The target was a RelE/ParE family toxin from a type II toxin-antitoxin system in Devosia sp. The binding site spanned its N-terminal strand and two neighbouring helices, where hydrophobic side chains lie among charged ones.

Target sequence: MRLKLSPAAKEDIYKTHEFGALAFGTRQADLYVDHLMDTLARVEQFPEAARERDEVAPPIRLWPYASHSICYRIEGDIVWVVRILHHSMDWRTEV

Starting nanobody: DVQLVESGGGLVQPGGSLRLSCAASESISDILSLAWYRQGPGEQRELVAVIYDFYPIRYADSVKGRFTISRDNAKNMVYLLMSNLRPEDTAVYYCNRDRGGPWGQGTQVTVSS

Residues are numbered sequentially along each chain, not by an antibody scheme. All structures and binding outcomes here were computed, and none was measured. Each round mutated the best design so far, called the baseline, and was compared with it.

## Round 1: G100A

The binder's Gly100, in CDR3, had no lasting contact with the target. With G100A, predicted binding was enhanced, and the mutant became the baseline.

Ala100 made no lasting contact either. Elsewhere, the binder's Arg58 gained a salt bridge to target Asp30, while its Arg99 lost one to target Asp34. Alanine may have restrained the loop, but the contacts offered no clear explanation.

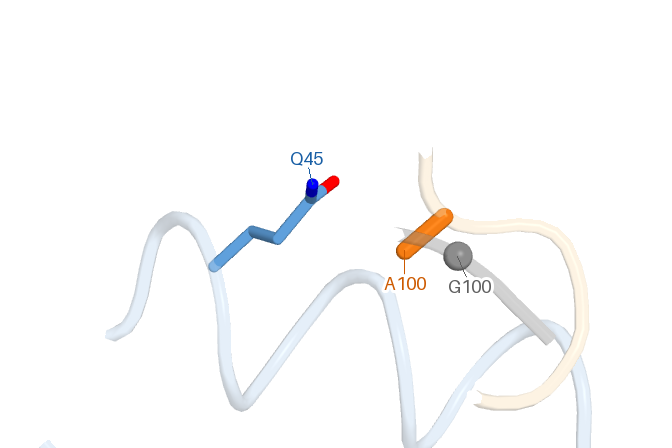
G100A near target Gln45, with the old side chain in gray, the new one in orange and target residues in blue. In every panel, a dashed line is a polar contact in that particular model; the text goes by what most predictions agree on, which may be fewer bonds.

## Round 2: S27T

Ser27, in the binder's CDR1, only grazed target Arg2. The computed verdict on S27T was that it was inconsequential, so the baseline stood.

Thr27 had no persistent contact with the toxin. With so little to lose at this position, an added methyl group probably mattered little.

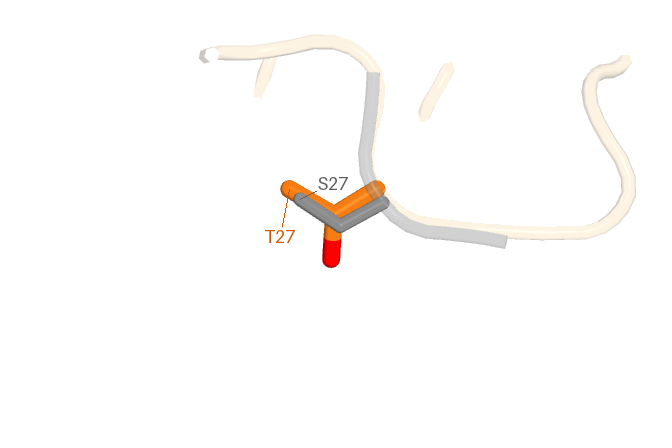
S27T, with no target residue close enough to be drawn.

## Round 3: F54E and R97K

The binder's Phe54, in CDR2, nestled against target Leu5, Lys10, Ile13 and Met37 and made a backbone hydrogen bond to Tyr14. Its Arg97, in CDR3, formed a salt bridge with target Glu44, close to the like-charged Arg2. Predicted affinity for the F54E and R97K variant went down sharply.

The complex could not be modelled reliably. A carboxylate in a largely hydrophobic pocket was the likelier culprit, though this round could not separate the mutations.

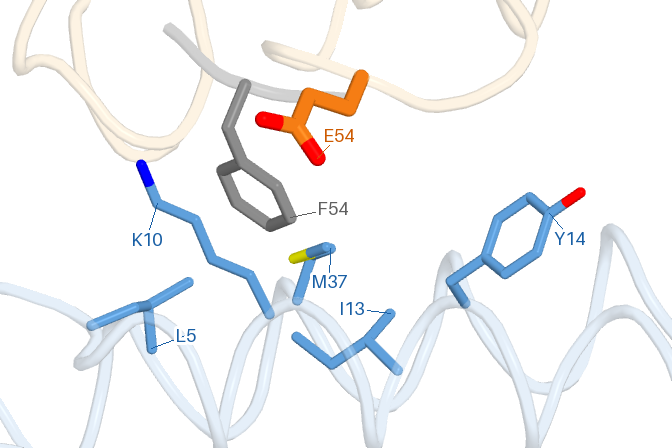
F54E with target Leu5, Lys10, Ile13, Tyr14 and Met37.

## Round 4: E26L and R58H

The binder's Glu26, in CDR1, formed a salt bridge with target Arg2, and its Arg58, in CDR2, bridged to target Asp30 and Asp34. Modelled binding after E26L and R58H was weaker.

Leu26 merely brushed Arg2, and His58 lost hold of the target, although the binder's Arg99 regained its bridge to Asp34. Both mutations removed complementary charges, so either could have contributed.

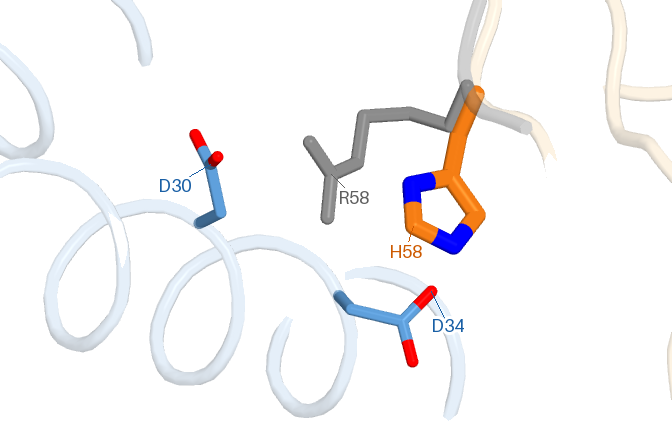
R58H with target Asp30 and Asp34.

## Round 5: D30Q and Y55R

The binder's Asp30, in CDR1, lightly touched target Arg2, Leu3 and Lys4. Its Tyr55, in CDR2, lay against target Ile13, Tyr14, Val33 and Met37. Under D30Q and Y55R, the interaction was predicted to be strongly disfavoured.

Gln30 rested on Arg2, while Arg55 hydrogen-bonded to target His17 and formed a salt bridge with the target's own Asp30. The binder's Arg99 also bridged to Asp34. However, its Tyr52 lost target Met37, its Pro56 lost Tyr14, and Phe54 lost its backbone hydrogen bond. The new polar contacts apparently could not make up for a loosened CDR2.

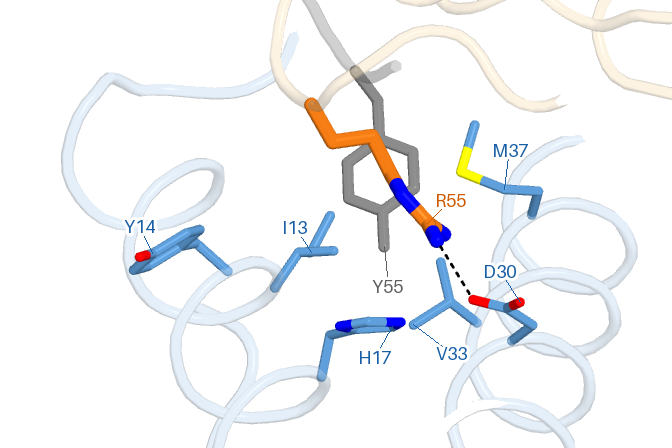
Y55R with target Ile13, Tyr14, His17, Asp30, Val33 and Met37.

## Round 6: I31N

Ile31, in the binder's CDR1, made only glancing contact with target Arg2. The prediction was that I31N left binding essentially unchanged, and it was not kept.

Asn31 did hydrogen-bond to Arg2. Such a bond may earn little when both partners could bond to water instead.

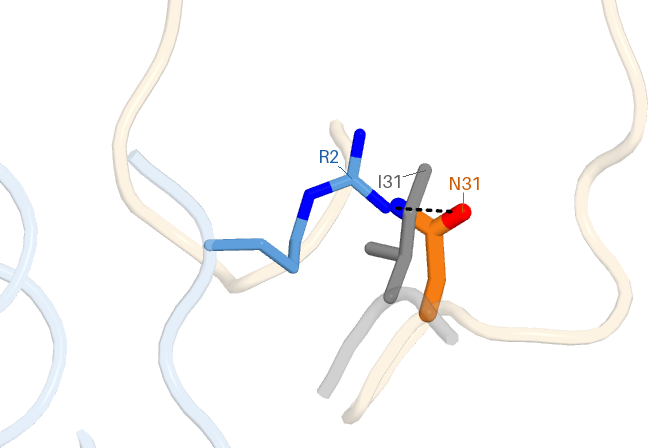
I31N with target Arg2.

## Round 7: Y52H and R97K

The binder's Tyr52, in CDR2, leaned on target Met37, and its Arg97 paired with target Glu44 near Arg2. With Y52H and R97K, predicted binding was preserved, and the baseline stayed in place.

His52 still met Met37, and Lys97 kept the Glu44 bridge without crowding Arg2. That arginine swapped its salt bridge from the binder's Glu26 to the binder's Asp30. Retaining a ring and a positive charge seemed sufficient, which pointed further toward F54E as the problem in round 3.

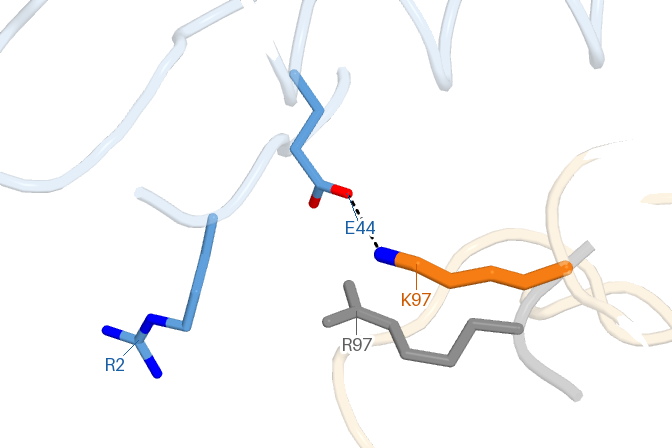
R97K with target Arg2 and Glu44.

## Round 8: Y52G

This mutation removed the binder side chain that rested on target Met37. The computed verdict on Y52G was severely detrimental.

No dependable binding arrangement emerged. Glycine probably left a gap over the methionine, and it may also have made CDR2 too flexible to position its other aromatic residues.

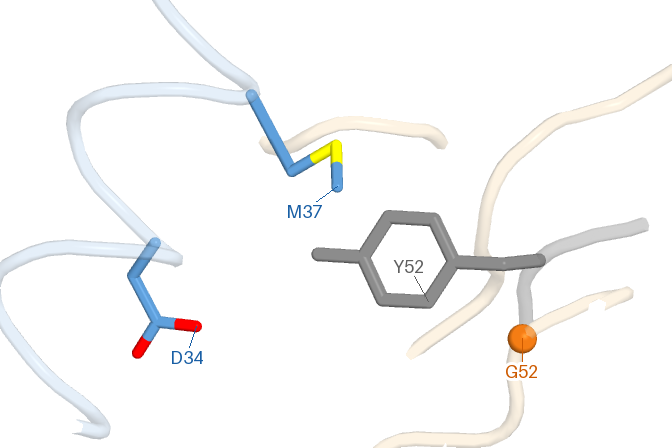
Y52G with target Asp34 and Met37.

## Round 9: F54Y

F54Y added a hydroxyl to the binder ring that sat among target Leu5, Lys10, Ile13 and Met37. Predicted affinity went down steeply.

As with glutamate here, the binder could not be placed with any certainty. The pocket likely had no room for the hydroxyl, or no hydrogen-bonding partner for it. Both results suggested a poor tolerance for polar groups at this spot.

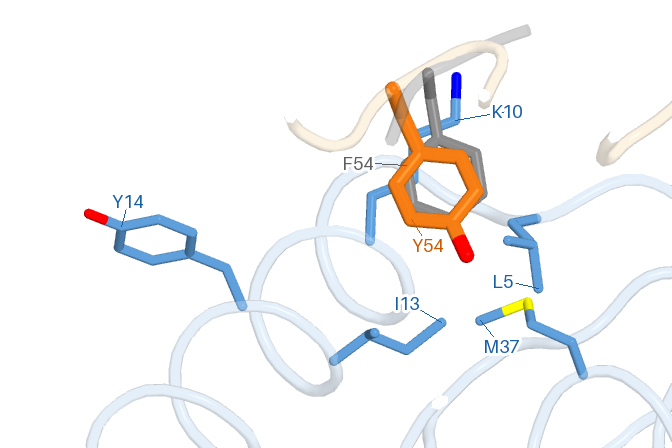
F54Y with target Leu5, Lys10, Ile13, Tyr14 and Met37.

## Round 10: I31L and D98R

The binder's Ile31 skimmed target Arg2, while its Asp98, in CDR3, sat near another negative charge, target Asp38. Modelled binding after I31L and D98R was stronger, and both mutations entered the baseline.

Leu31 settled against Arg2. Arg98 hydrogen-bonded to the backbone of target Asp34 and took over the Asp38 salt bridge from the binder's Arg99. Turning repulsion into attraction was a plausible source of the gain, but neither mutation was tested alone.

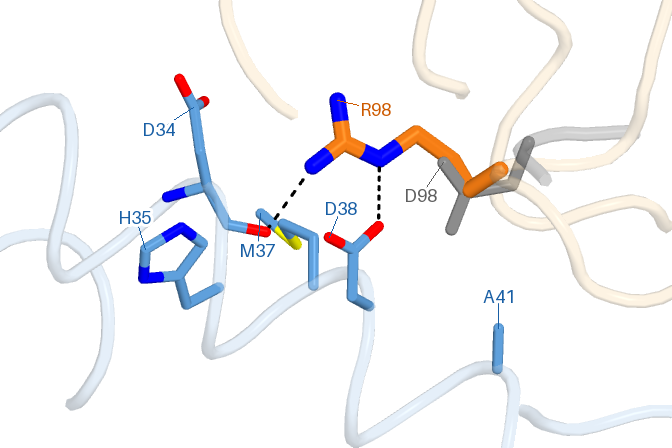
D98R with target Asp34, His35, Met37, Asp38 and Ala41.

## Round 11: R58F

The binder's Arg58 still formed salt bridges with target Asp30 and Asp34. Under R58F, the interaction was predicted to be disfavoured.

Phe58 found no stable contact, much like histidine earlier. This single mutation made a cleaner case that the acidic patch suited a long, positively charged side chain.

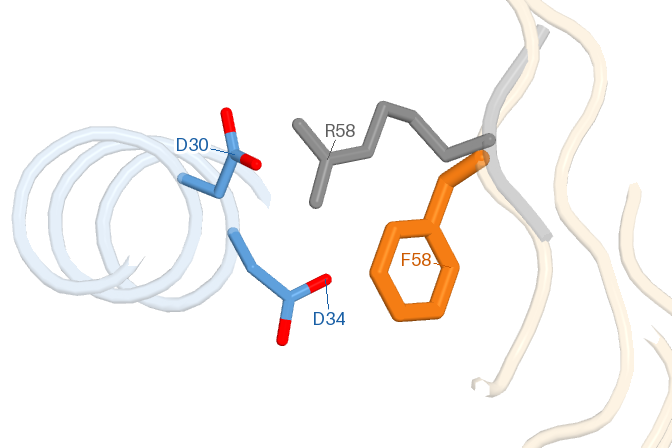
R58F with target Asp30 and Asp34.

## Round 12: Y52W

Y52W enlarged the binder ring lying against target Met37. The expectation from the model was that it weakened binding.

Trp52 kept that contact, and the binder's Leu32 gained one with target Leu5. The contacts did not explain the decline, though the bulkier ring may have fitted these surroundings awkwardly.

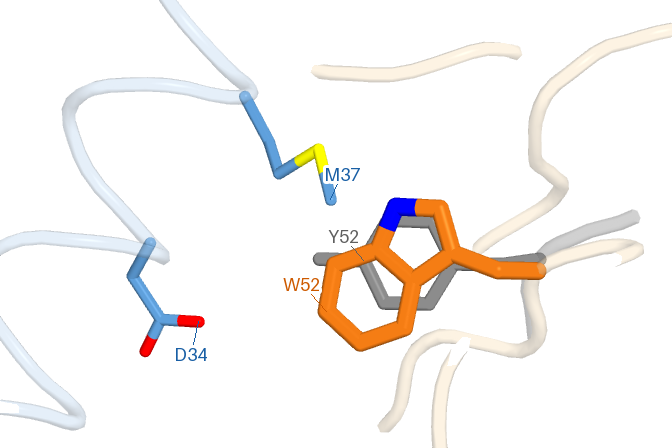
Y52W with target Asp34 and Met37.

## Round 13: L32D and Y55N

The binder's Leu32, in CDR1, touched target Leu40, and its Tyr55 covered target Ile13, Tyr14, Val33 and Met37. With L32D and Y55N, predicted binding was greatly diminished.

Modelling gave no trustworthy complex. Both mutations put small polar groups against hydrophobic surface, where shedding water would probably cost more than it returned. Their separate effects remained unknown.

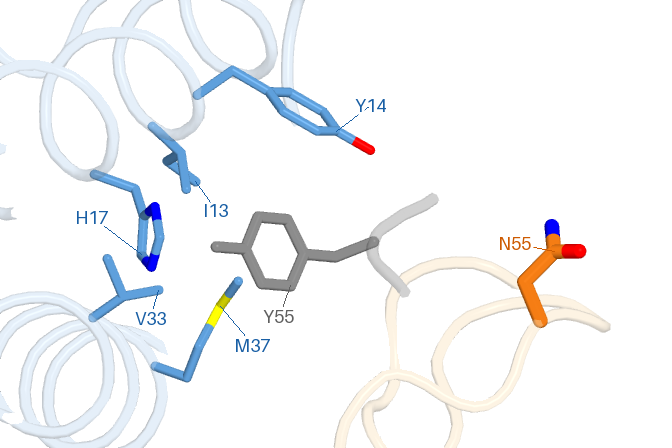
Y55N, laid onto the earlier design's pose, with target Ile13, Tyr14, His17, Val33 and Met37.

## Round 14: R99F and G101T

In the binder's CDR3, Arg99 now had no regular target partner, and Gly101 just grazed target Gln45. The computed verdict on R99F with G101T was beneficial, and both joined the baseline.

Phe99 lay across target Asp38, Ala41 and Arg42, while Thr101 made no lasting contact. The binder's Leu32 gained target Leu3 and Ala41, its Arg58 shifted from target Asp30 toward Asp34, and its Pro56 lost Tyr14. A ring covering the helix surface could explain the gain, although threonine might have helped by shaping the loop.

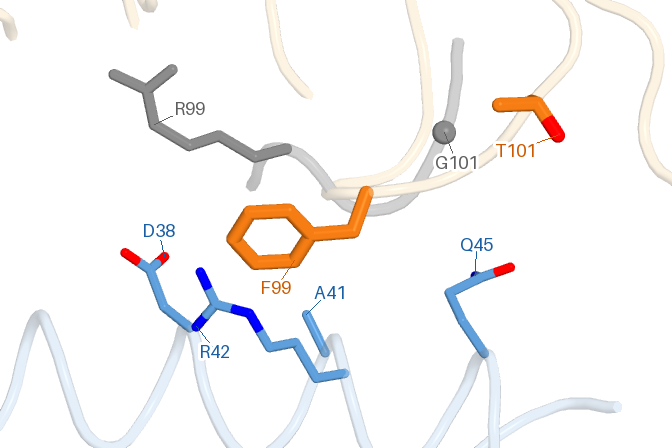
R99F and G101T with target Asp38, Ala41, Arg42 and Gln45.

## Round 15: D30A and Y52F

In this baseline, the binder's Asp30 formed salt bridges with target Arg2 and Lys4, and its Tyr52 remained on Met37. Predicted affinity for the D30A and Y52F variant fell a long way.

Phe52 kept Met37, but Ala30 lost touch with the target. The binder's Ser27 lost a backbone hydrogen bond to Arg2, and its Arg97 lost a bond to the backbone of target Met1 and sat near the like-charged Arg2. Removing the acid probably loosened the grip on the strand, though the missing tyrosine hydroxyl could also have mattered.

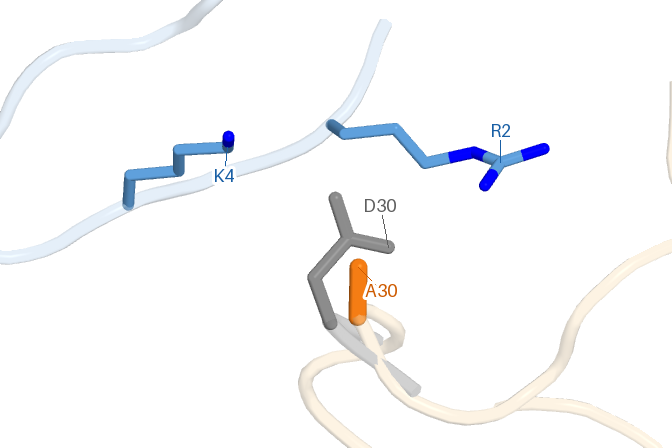
D30A with target Arg2 and Lys4.

## Round 16: D30E and R58Y

The binder's Asp30 engaged target Arg2 and Lys4, while its Arg58 now bridged to target Asp34 and Asp38. Modelled binding after D30E and R58Y was weaker.

The longer Glu30 kept Lys4 but lost Arg2, and Tyr58 hardly reached Asp34. Losing arginine's charge fitted the earlier results at position 58, so the cost of glutamate itself was uncertain.

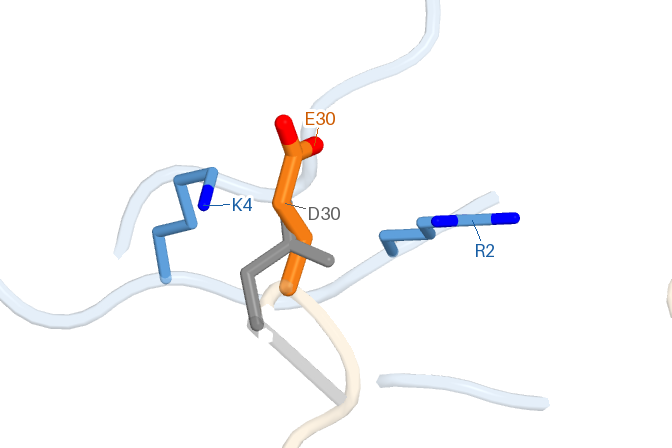
D30E with target Arg2 and Lys4.

## Round 17: Y52W

Tryptophan again replaced the binder's Tyr52 over target Met37, this time in the baseline carrying Phe99 and Thr101. Under Y52W, the interaction was predicted to be largely unaffected, and tyrosine stayed.

Trp52 reached target Ala41 as well as Met37. The binder's Arg98 also met Ala41, but its Arg58 lost the Asp34 bridge. These changes may have cancelled out, and the contrast with round 12 suggested that the mutation's effect depended on its neighbours.

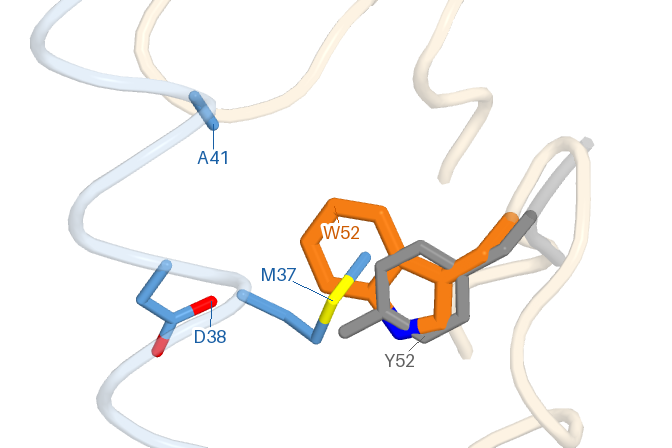
Y52W with target Met37, Asp38 and Ala41.

## Round 18: Y52W and Y55L

The binder's Tyr52 touched target Met37, and its Tyr55 now rested on Val33 and Met37. The prediction was that Y52W with Y55L weakened binding drastically.

The changes from round 17 recurred, and Leu55 touched Tyr14 and Met37 but not Val33. The binder's Ser27 and Arg97 also lost their backbone hydrogen bonds with the target strand. Since Y52W alone was about neutral in this baseline, Y55L was the likely cause, suggesting that hydrophobicity could not stand in for tyrosine's shape.

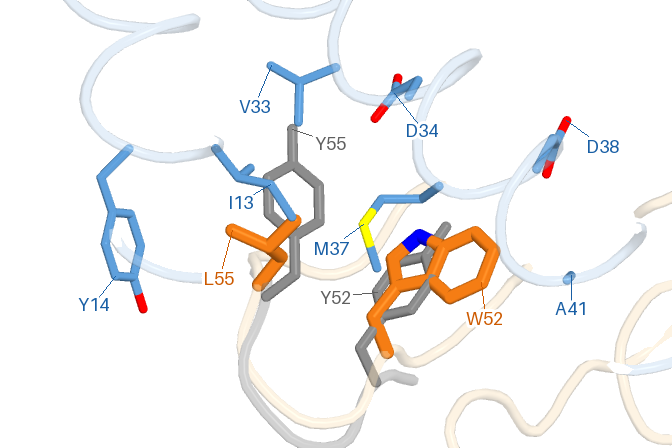
Y55L and Y52W with target Ile13, Tyr14, Val33, Asp34, Met37, Asp38 and Ala41.

## Round 19: Y52L

Y52L exchanged the binder's ring over target Met37 for a branched aliphatic side chain. Predicted binding was heavily diminished.

Leu52 still touched Met37, and the binder's Arg98 gained a bridge to Asp34. But its Tyr55 lost Met37, and its Leu32 lost target Leu3 and Ala41. A flat ring at position 52 may have been needed to support those neighbours.

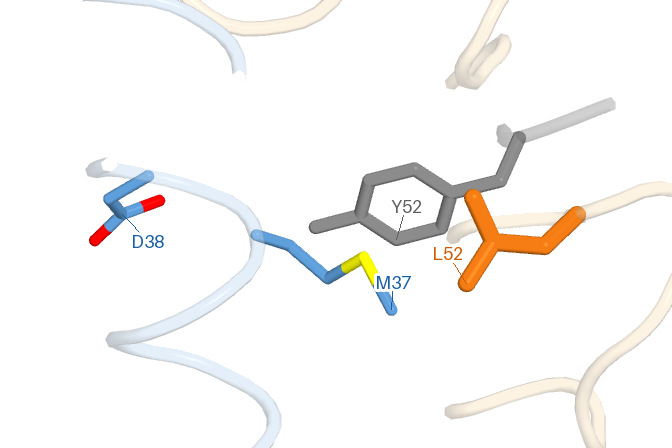
Y52L with target Met37 and Asp38.

## What the target wants

The best design came from round 14 and carried I31L, D98R, R99F, G100A and G101T. It had a confidently modelled interface and was predicted to bind far better than the starting nanobody.

Final sequence: DVQLVESGGGLVQPGGSLRLSCAASESISDLLSLAWYRQGPGEQRELVAVIYDFYPIRYADSVKGRFTISRDNAKNMVYLLMSNLRPEDTAVYYCNRRFATPWGQGTQVTVSS

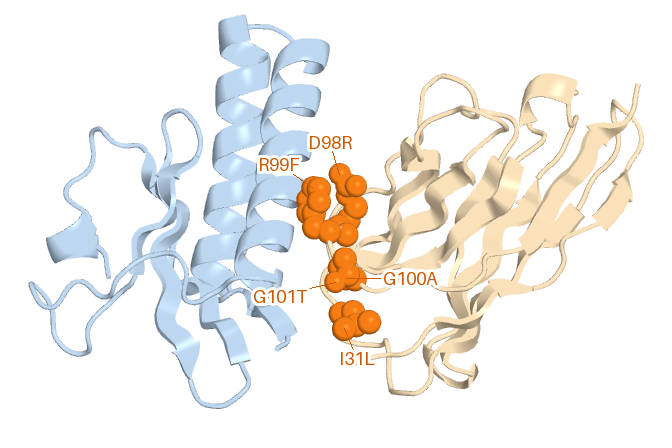
The final complex, with the target in pale blue, the binder in pale orange and side chains that differ from the start as orange spheres.

The predictions favoured an aromatic core around target Met37: phenylalanine at binder position 54, reaching Leu5, Lys10 and Ile13, and tyrosine at 55, reaching Val33. Tyrosine also suited position 52, where histidine and tryptophan were tolerated only in certain backgrounds. The binder's Leu32 and Phe99 extended the hydrophobic coverage toward target Leu40 and Ala41.

Around that core, the predictions favoured complementary charges. The binder's Glu26 and Asp30 faced target Arg2, with Asp30 also reaching Lys4. Arginines at 58 and 98 faced the acidic patch of Asp34 and Asp38, and a positive residue at 97 met Glu44. The case for Glu26, Asp30, Leu32, Arg98 and Phe99 rested on their contacts and on paired mutations, so it was less direct.

The changes to avoid, by these predictions, were polar groups at binder position 54, even a single hydroxyl, loss of the ring at 52 or 55, and loss of the charges facing the basic strand and the acidic helix.